User: The target is the SCP-like extracellular protein from Legionellales.

Target sequence: MNEYRAKRWLPPLQVSPILAREAKIHSQDMERKRIPFGHLYFGSRIKRIYAKIKNCNGGSENVAWYPPSKSPRDVVALWLTSSGHRRNILGHYNLTGVGIVRDKRGWLYYTQLFIKNKAVGHFGIK

Starting minibinder sequence: SEEEMRAEAIRLIRELAEFQRSPEVIEELRRLREFVREPGPEEAFLEALRAAVEEARRNGGSLEFSFDFRRNPEGGPIILMSMRFRR

The predicted pose of the binder on its target:
């Protein structure tokens, strides 16, 4: 994903444990059938992230449900061919988190969250 | 029935389009509507559409959506969705 962003002169996305936890919980909720596949409660996920990470704005979410014959890398490639999902990947975000959960049949729920955080510093390990 | 599921999918996609302002996203939803006419929608796809409408209502229409449903005979269906705050 960051390789594709670099081709567009975008800063790399940094992994946030906070976003990854929210993404993982959402994938778990969908897999456990607590909620349907999709974006239900997206607004709440972003609000919880805002409460934990200062100076954040925006927010977007990609979800996928796919068979075990596809890898997460294959899903990202498919997202890049979809204009809506590509807009999120190429958005002005700097933080991301991924959560992947496998169901009983081996099918995968993939959630990725994106946010913009003004405080991403220059001295972090890139 | 599959005919009833297809009709519901079309109605839900039309409702989602009402929340969008971007002509590009509206065109994507129109293409999705045409896509579901030929093959029958799966139950998981319908649930995703219903949930998208509910989330749009919960957020006062401030959200943009994209859907991509791929029918892949070798690997089965793949459902891709995205959502973001309109800014």

Every structure and every effect on binding described here comes from computation rather than experiment.

What does Glu55Arg/Asn59Asp/Ile79Leu do to the binder?

Expert: Predicted affinity is lower, and the binder cannot be placed reliably. In the starting design, its helical Glu55 hydrogen-bonds to the backbone of target Tyr41, Phe42 and Gly43. Backbone NH groups suit a carboxylate, so arginine is probably a poor substitute. Binder Asn59 only grazed target Gly43, while Ile79 lay against target Phe37 and Trp65; either mutation could also contribute.

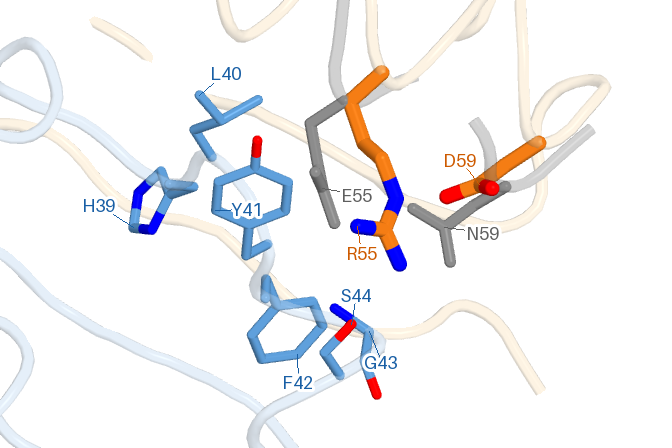
Glu55Arg and Asn59Asp, laid onto the earlier pose near target Tyr41, Phe42 and Gly43, with old side chains gray, new ones orange and target residues blue. Only one of the repeated predictions is pictured each time, with dashes for its possible hydrogen bonds; the description keeps to bonds found in a majority of the models.

User: What about Arg70Glu/Leu80Phe?

Expert: Predicted affinity is about the same, so the starting design remains the working design. Binder Phe80 meets the same target residues as leucine did, Ala64, Leu78, Trp79 and His85, suggesting that this largely hydrophobic patch has room for a ring. Binder position 70 trades a hydrogen bond to target Thr81 for contact with target Leu78.

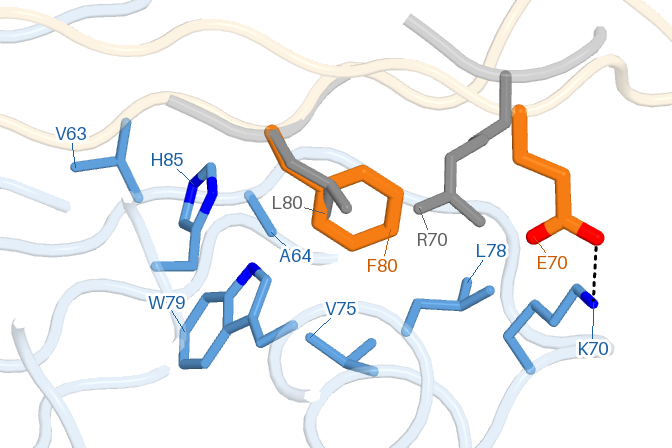
Leu80Phe and Arg70Glu beside target Ala64, Leu78, Trp79 and His85.

User: How does Glu55Leu/Met81Val fare?

Expert: It is computed to be unfavorable, with no dependable pose. Leucine cannot make the side-chain hydrogen bonds of binder Glu55. Met81, on the binder's second strand, pairs with target Val63 and packs against target Phe37, Gly38 and His39, a reach that the shorter valine may lack.

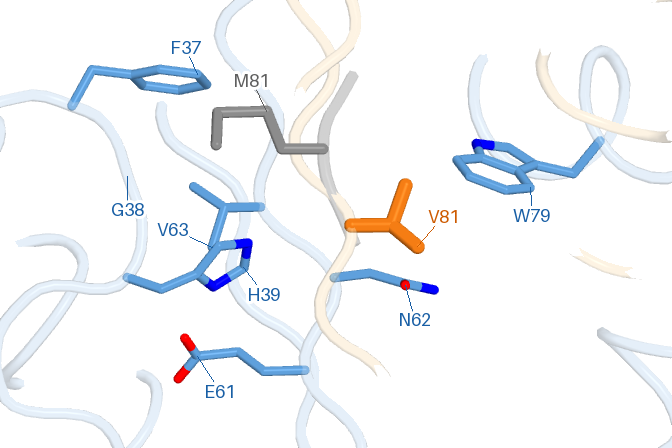
Met81Val near target Phe37, Gly38, His39 and Val63.

User: And Ser82Leu/Met83Leu?

Expert: Predicted affinity drops, and the binding arrangement becomes uncertain. Binder Ser82 sat against target His85, with its backbone hydrogen-bonded to target His39 and His85, so a larger side chain might crowd that close approach. Binder Met83 rested on target His39 and Phe42, where leucine's shape could also matter.

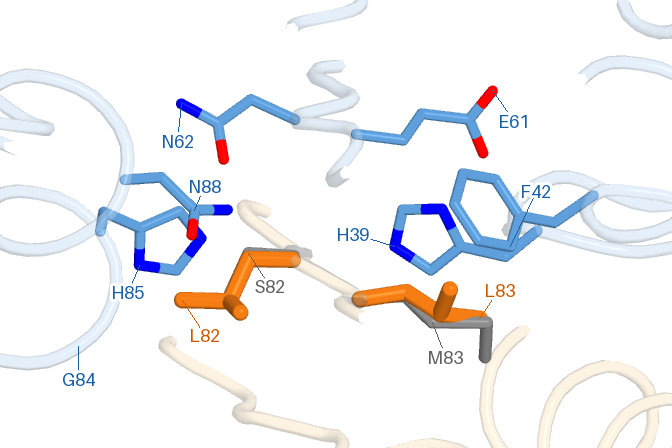
Ser82Leu and Met83Leu among target His39, Phe42 and His85.

User: What happens with Glu55Asp/Ser82Met/Met83Gly?

Expert: This design is computed to be unfavorable and has no convincing pose. Aspartate keeps the charge of binder Glu55 but may fall short of the target backbone. Methionine adds bulk at binder position 82, and glycine removes the side chain that met target Phe42 while making the strand more flexible. Any of these could be responsible.

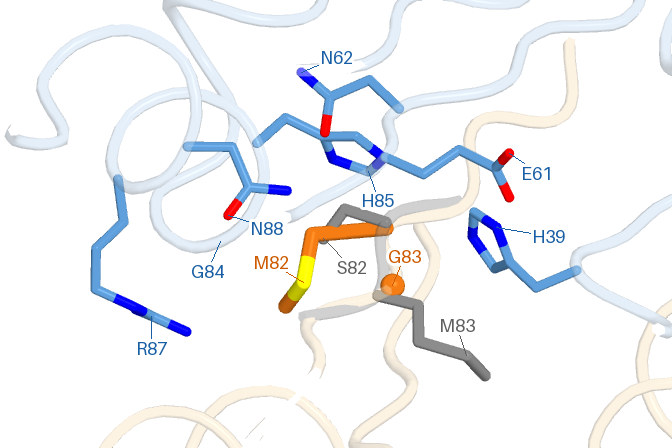
Ser82Met and Met83Gly near target His39, Glu61 and His85.

User: What is the effect of Glu47Arg/Arg84Ala?

Expert: Predicted affinity is essentially unchanged, and neither mutation is kept. Binder position 47 only brushes target Pro36 with either charge. Binder Ala84 still touches target Ser60 but no longer meets target Arg87. Relief from two neighboring positive charges may be offset by the lost packing.

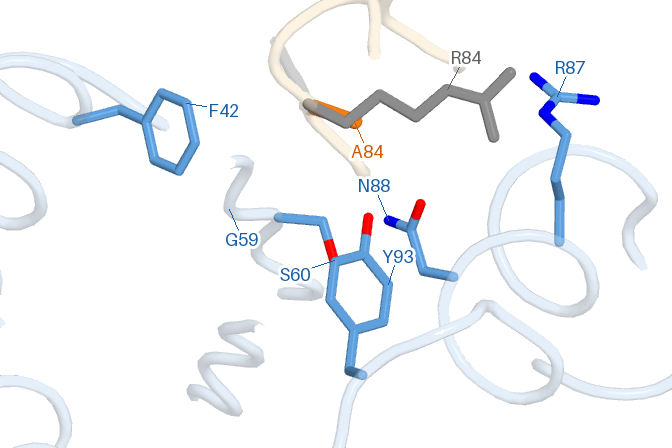
Arg84Ala beside target Ser60 and Arg87.

User: How about Ala51Phe/Glu64Lys?

Expert: Predicted affinity is lower, and no trustworthy pose emerges. Binder Ala51 sat against target Leu40, where a ring may not fit. Binder Glu64, on the first strand, formed a salt bridge with target Arg87, and lysine would replace that attraction with repulsion.

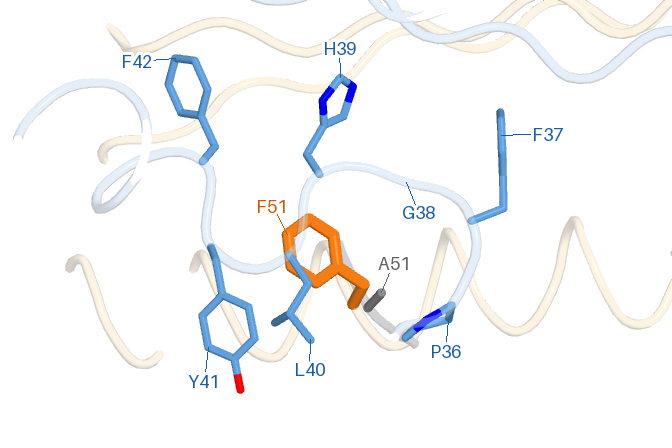
Ala51Phe, laid onto the earlier pose, near target Pro36, His39 and Leu40.

User: What comes of Arg58Met/Asp68Leu/Phe85Met?

Expert: The computed effect is roughly neutral, so the working design stays. Binder Met85 keeps phenylalanine's contacts with target Phe42, Ile46 and Gly59 and also touches target Gly58, suggesting that a ring is dispensable. Binder Leu68 gains packing on target Ser82, but position 58 loses target Tyr41, and binder Arg70 loses its hydrogen bond to target Thr81.

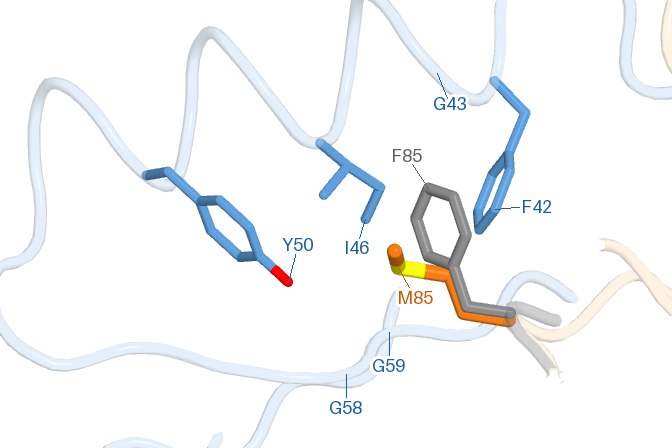
Phe85Met against target Phe42, Ile46, Gly58 and Gly59.

User: And Ala51Met/Arg84Tyr?

Expert: The pair is computed to be unfavorable, leaving the binder's position unresolved. Again a larger residue replaces binder Ala51 next to target Leu40, which hints at limited space. However, tyrosine at binder position 84 might also fit poorly beside target Ser60 and Arg87.

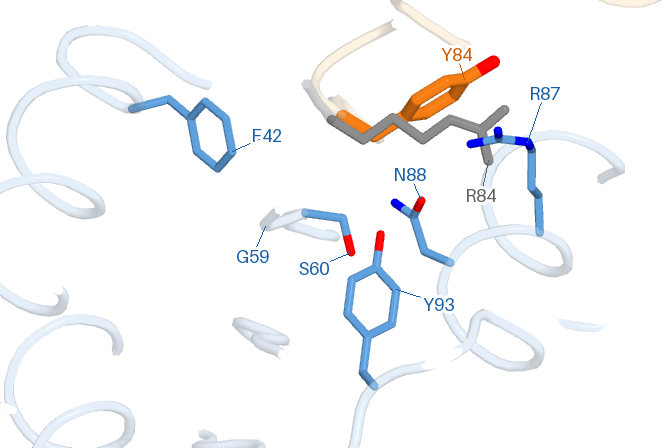
Arg84Tyr near target Ser60, Arg87 and Asn88.

User: What does Val25Ser/Glu64Asp/Met83Ile do?

Expert: Predicted affinity is higher, and this becomes the working design. Binder Ile83 retains contact with target His39 and Phe42 and backbone pairing with target Glu61. It adds packing on Glu61 and a backbone hydrogen bond to target Asn88. Isoleucine's branched side chain favors strands, which may steady the pairing. Binder Asp64 keeps the salt bridge to target Arg87, while Ser25 makes no lasting contact. No single mutation can be credited.

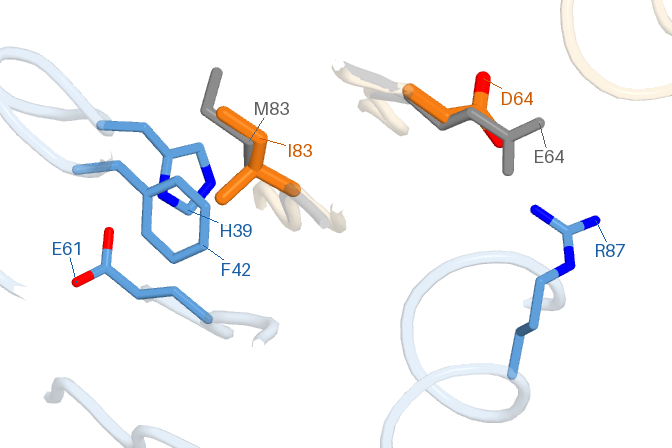
Met83Ile and Glu64Asp with target His39, Phe42, Glu61 and Arg87.

User: How does Glu74Gln/Met81Tyr/Arg84Leu compare?

Expert: Predicted affinity is much lower, with no reliable placement. Tyrosine may be too broad for the space binder Met81 fills beside target Phe37, Gly38 and His39. In the working design, binder Arg84 hydrogen-bonds to target Asn88 and the backbone of target Gly84, which leucine's side chain cannot do. Binder Glu74, in a loop, only skimmed target Ser69.

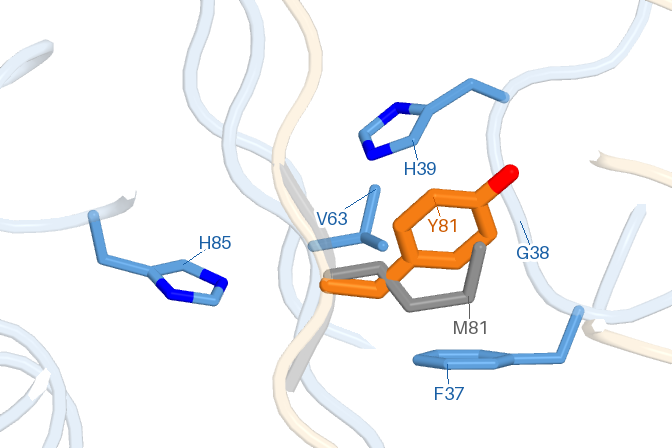
Met81Tyr among target Phe37, Gly38, His39 and Val63.

User: What about Arg70Ile/Ile83Met?

Expert: It is computed to be unfavorable. Restoring methionine at binder position 83 loses the packing on target Glu61 and the bond to target Asn88, though it adds a backbone hydrogen bond to target His39. Binder Ile70 touches target Leu78 instead of bonding to target Thr81. The result fits a preference for Ile83 without isolating it.

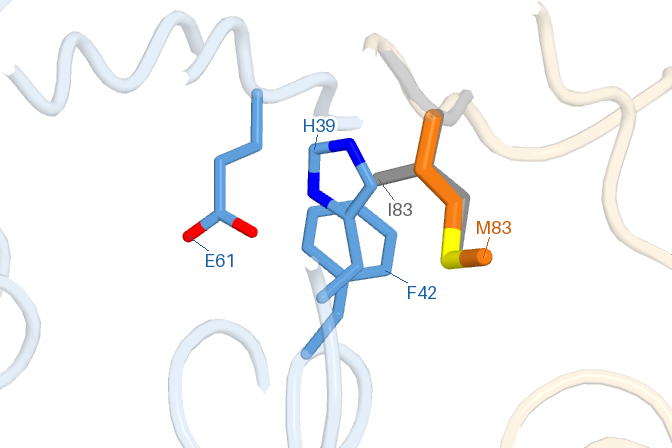
Ile83Met beside target His39, Phe42 and Glu61.

User: And Pro39His/Asn59Gly/Ile83Ala?

Expert: Predicted affinity falls. Binder Ala83 makes backbone hydrogen bonds to target His39, Glu61 and Asn88 but stops packing on Glu61, so side-chain fit may matter more than the Asn88 bond. Binder His39 and Gly59 have no steady contact with the target, though they could affect the binder's own fold.

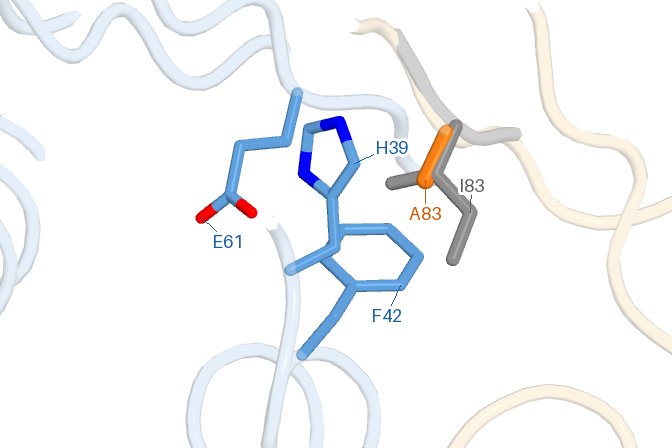
Ile83Ala beside target His39, Phe42 and Glu61.

User: What is the result of Leu63Val/Phe85Leu?

Expert: The pair is computed to be favorable and joins the working design. Binder Val63 still touches target Phe42, and Leu85 keeps the contacts with target Phe42, Ile46, Gly58 and Gly59. Elsewhere, binder Ala51 now reaches target Pro36, and Glu55 reaches target His39. Smaller hydrophobic side chains may let the neighboring binder helix settle closer.

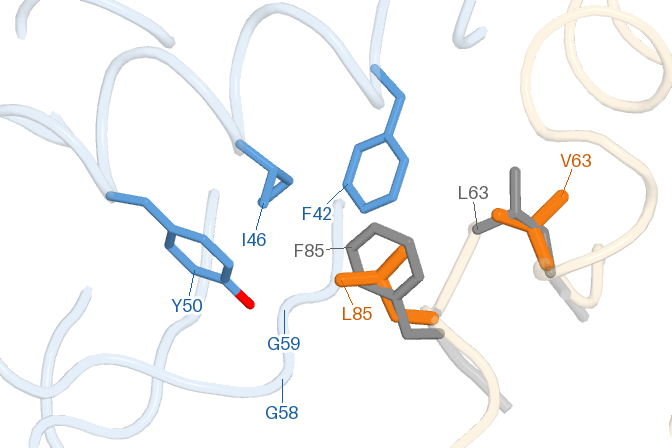
Phe85Leu and Leu63Val near target Phe42, Ile46, Gly58 and Gly59.

User: How does Glu55Lys/Leu85Tyr fare?

Expert: Predicted affinity is far lower. Binder Lys55 loses the hydrogen bonds to the backbone of target Tyr41, Phe42 and Gly43 and barely reaches that stretch. Binder Glu54, Arg58 and Val63 also lose their packing on target Leu40, Tyr41 and Phe42, respectively. Binder Tyr85 keeps leucine's contacts, so the missing carboxylate is the likelier cause.

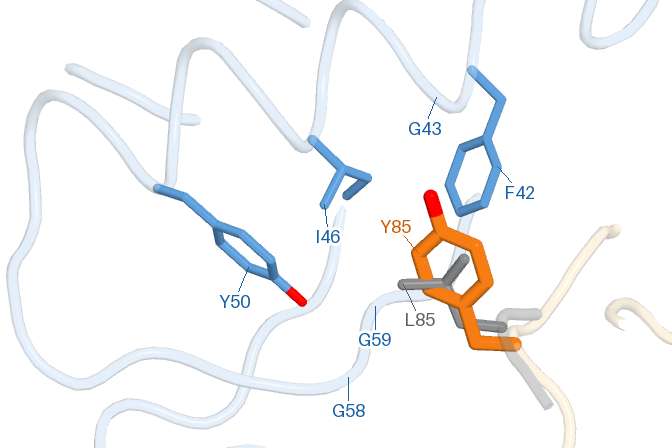
Leu85Tyr near target Phe42, Ile46, Gly58 and Gly59.

User: What about Ser62Arg/Ile79Met?

Expert: Predicted affinity is much higher, and both mutations are carried forward. Like isoleucine, binder Met79 packs on target Phe37 and Trp65 and pairs with the Trp65 backbone; its flexible, sulfur-containing chain may fit those rings better. Binder Arg62 makes no steady target contact. Binder Gly75 gains a backbone hydrogen bond to target Arg105 and Ile78 gains target Trp107, while Ala51 loses target Pro36 and Val63 loses target Phe42. These shifts do not clearly explain so large a gain.

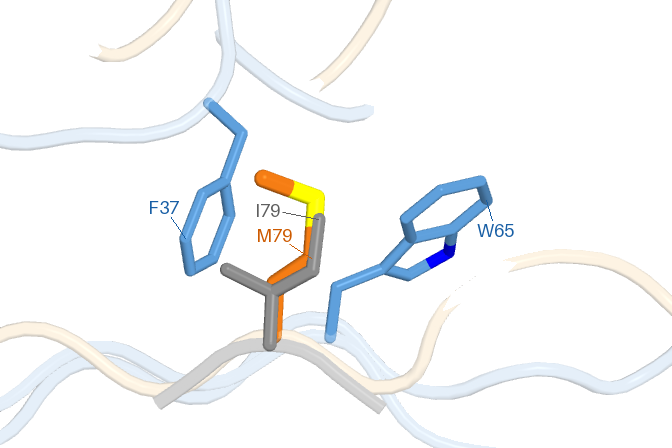
Ile79Met against target Phe37 and Trp65.

User: Which design is best overall?

Expert: That last one, with a confidently modelled interface and far higher predicted affinity than the start. It carries Val25Ser/Ser62Arg/Leu63Val/Glu64Asp/Ile79Met/Met83Ile/Phe85Leu.

Final sequence: SEEEMRAEAIRLIRELAEFQRSPESIEELRRLREFVREPGPEEAFLEALRAAVEEARRNGGRVDFSFDFRRNPEGGPIMLMSIRLRR

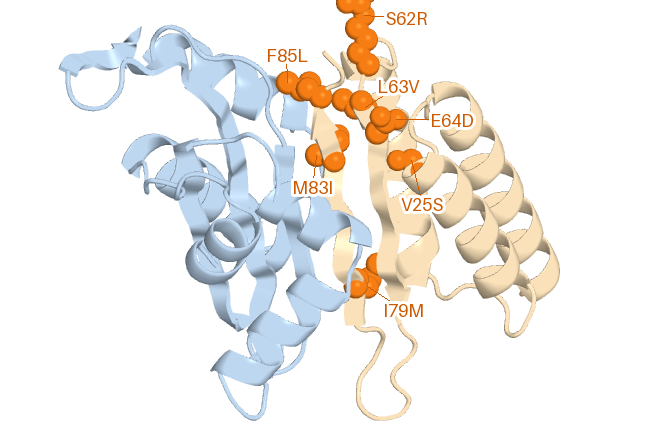
The whole final complex, with the target pale blue, the binder pale orange and side chains that differ from the start as orange spheres.

User: What does this target want from a binder?

Expert: The predictions favor a strand, binder residues 79 to 85, whose backbone pairs with target Trp65, Val63, Glu61 and Gly59. Along it, they favor Met79 against target Phe37 and Trp65, leucine or phenylalanine at 80 near target Trp79, Met81 against target Phe37 and His39, a small Ser82, and branched Ile83 and aliphatic Leu85 against target Phe42.

They also favor binder Glu55 as an anchor on the backbone of target residues 41 to 43, and an acidic partner for target Arg87, supplied by binder position 64 earlier and by Glu24 in the final model.

Designs that replace binder Glu55 or Met81, enlarge Ala51 or Ser82, or make position 64 positive all have lower predicted affinity. Because mutations always came in groups, these are patterns to avoid rather than proven individual effects.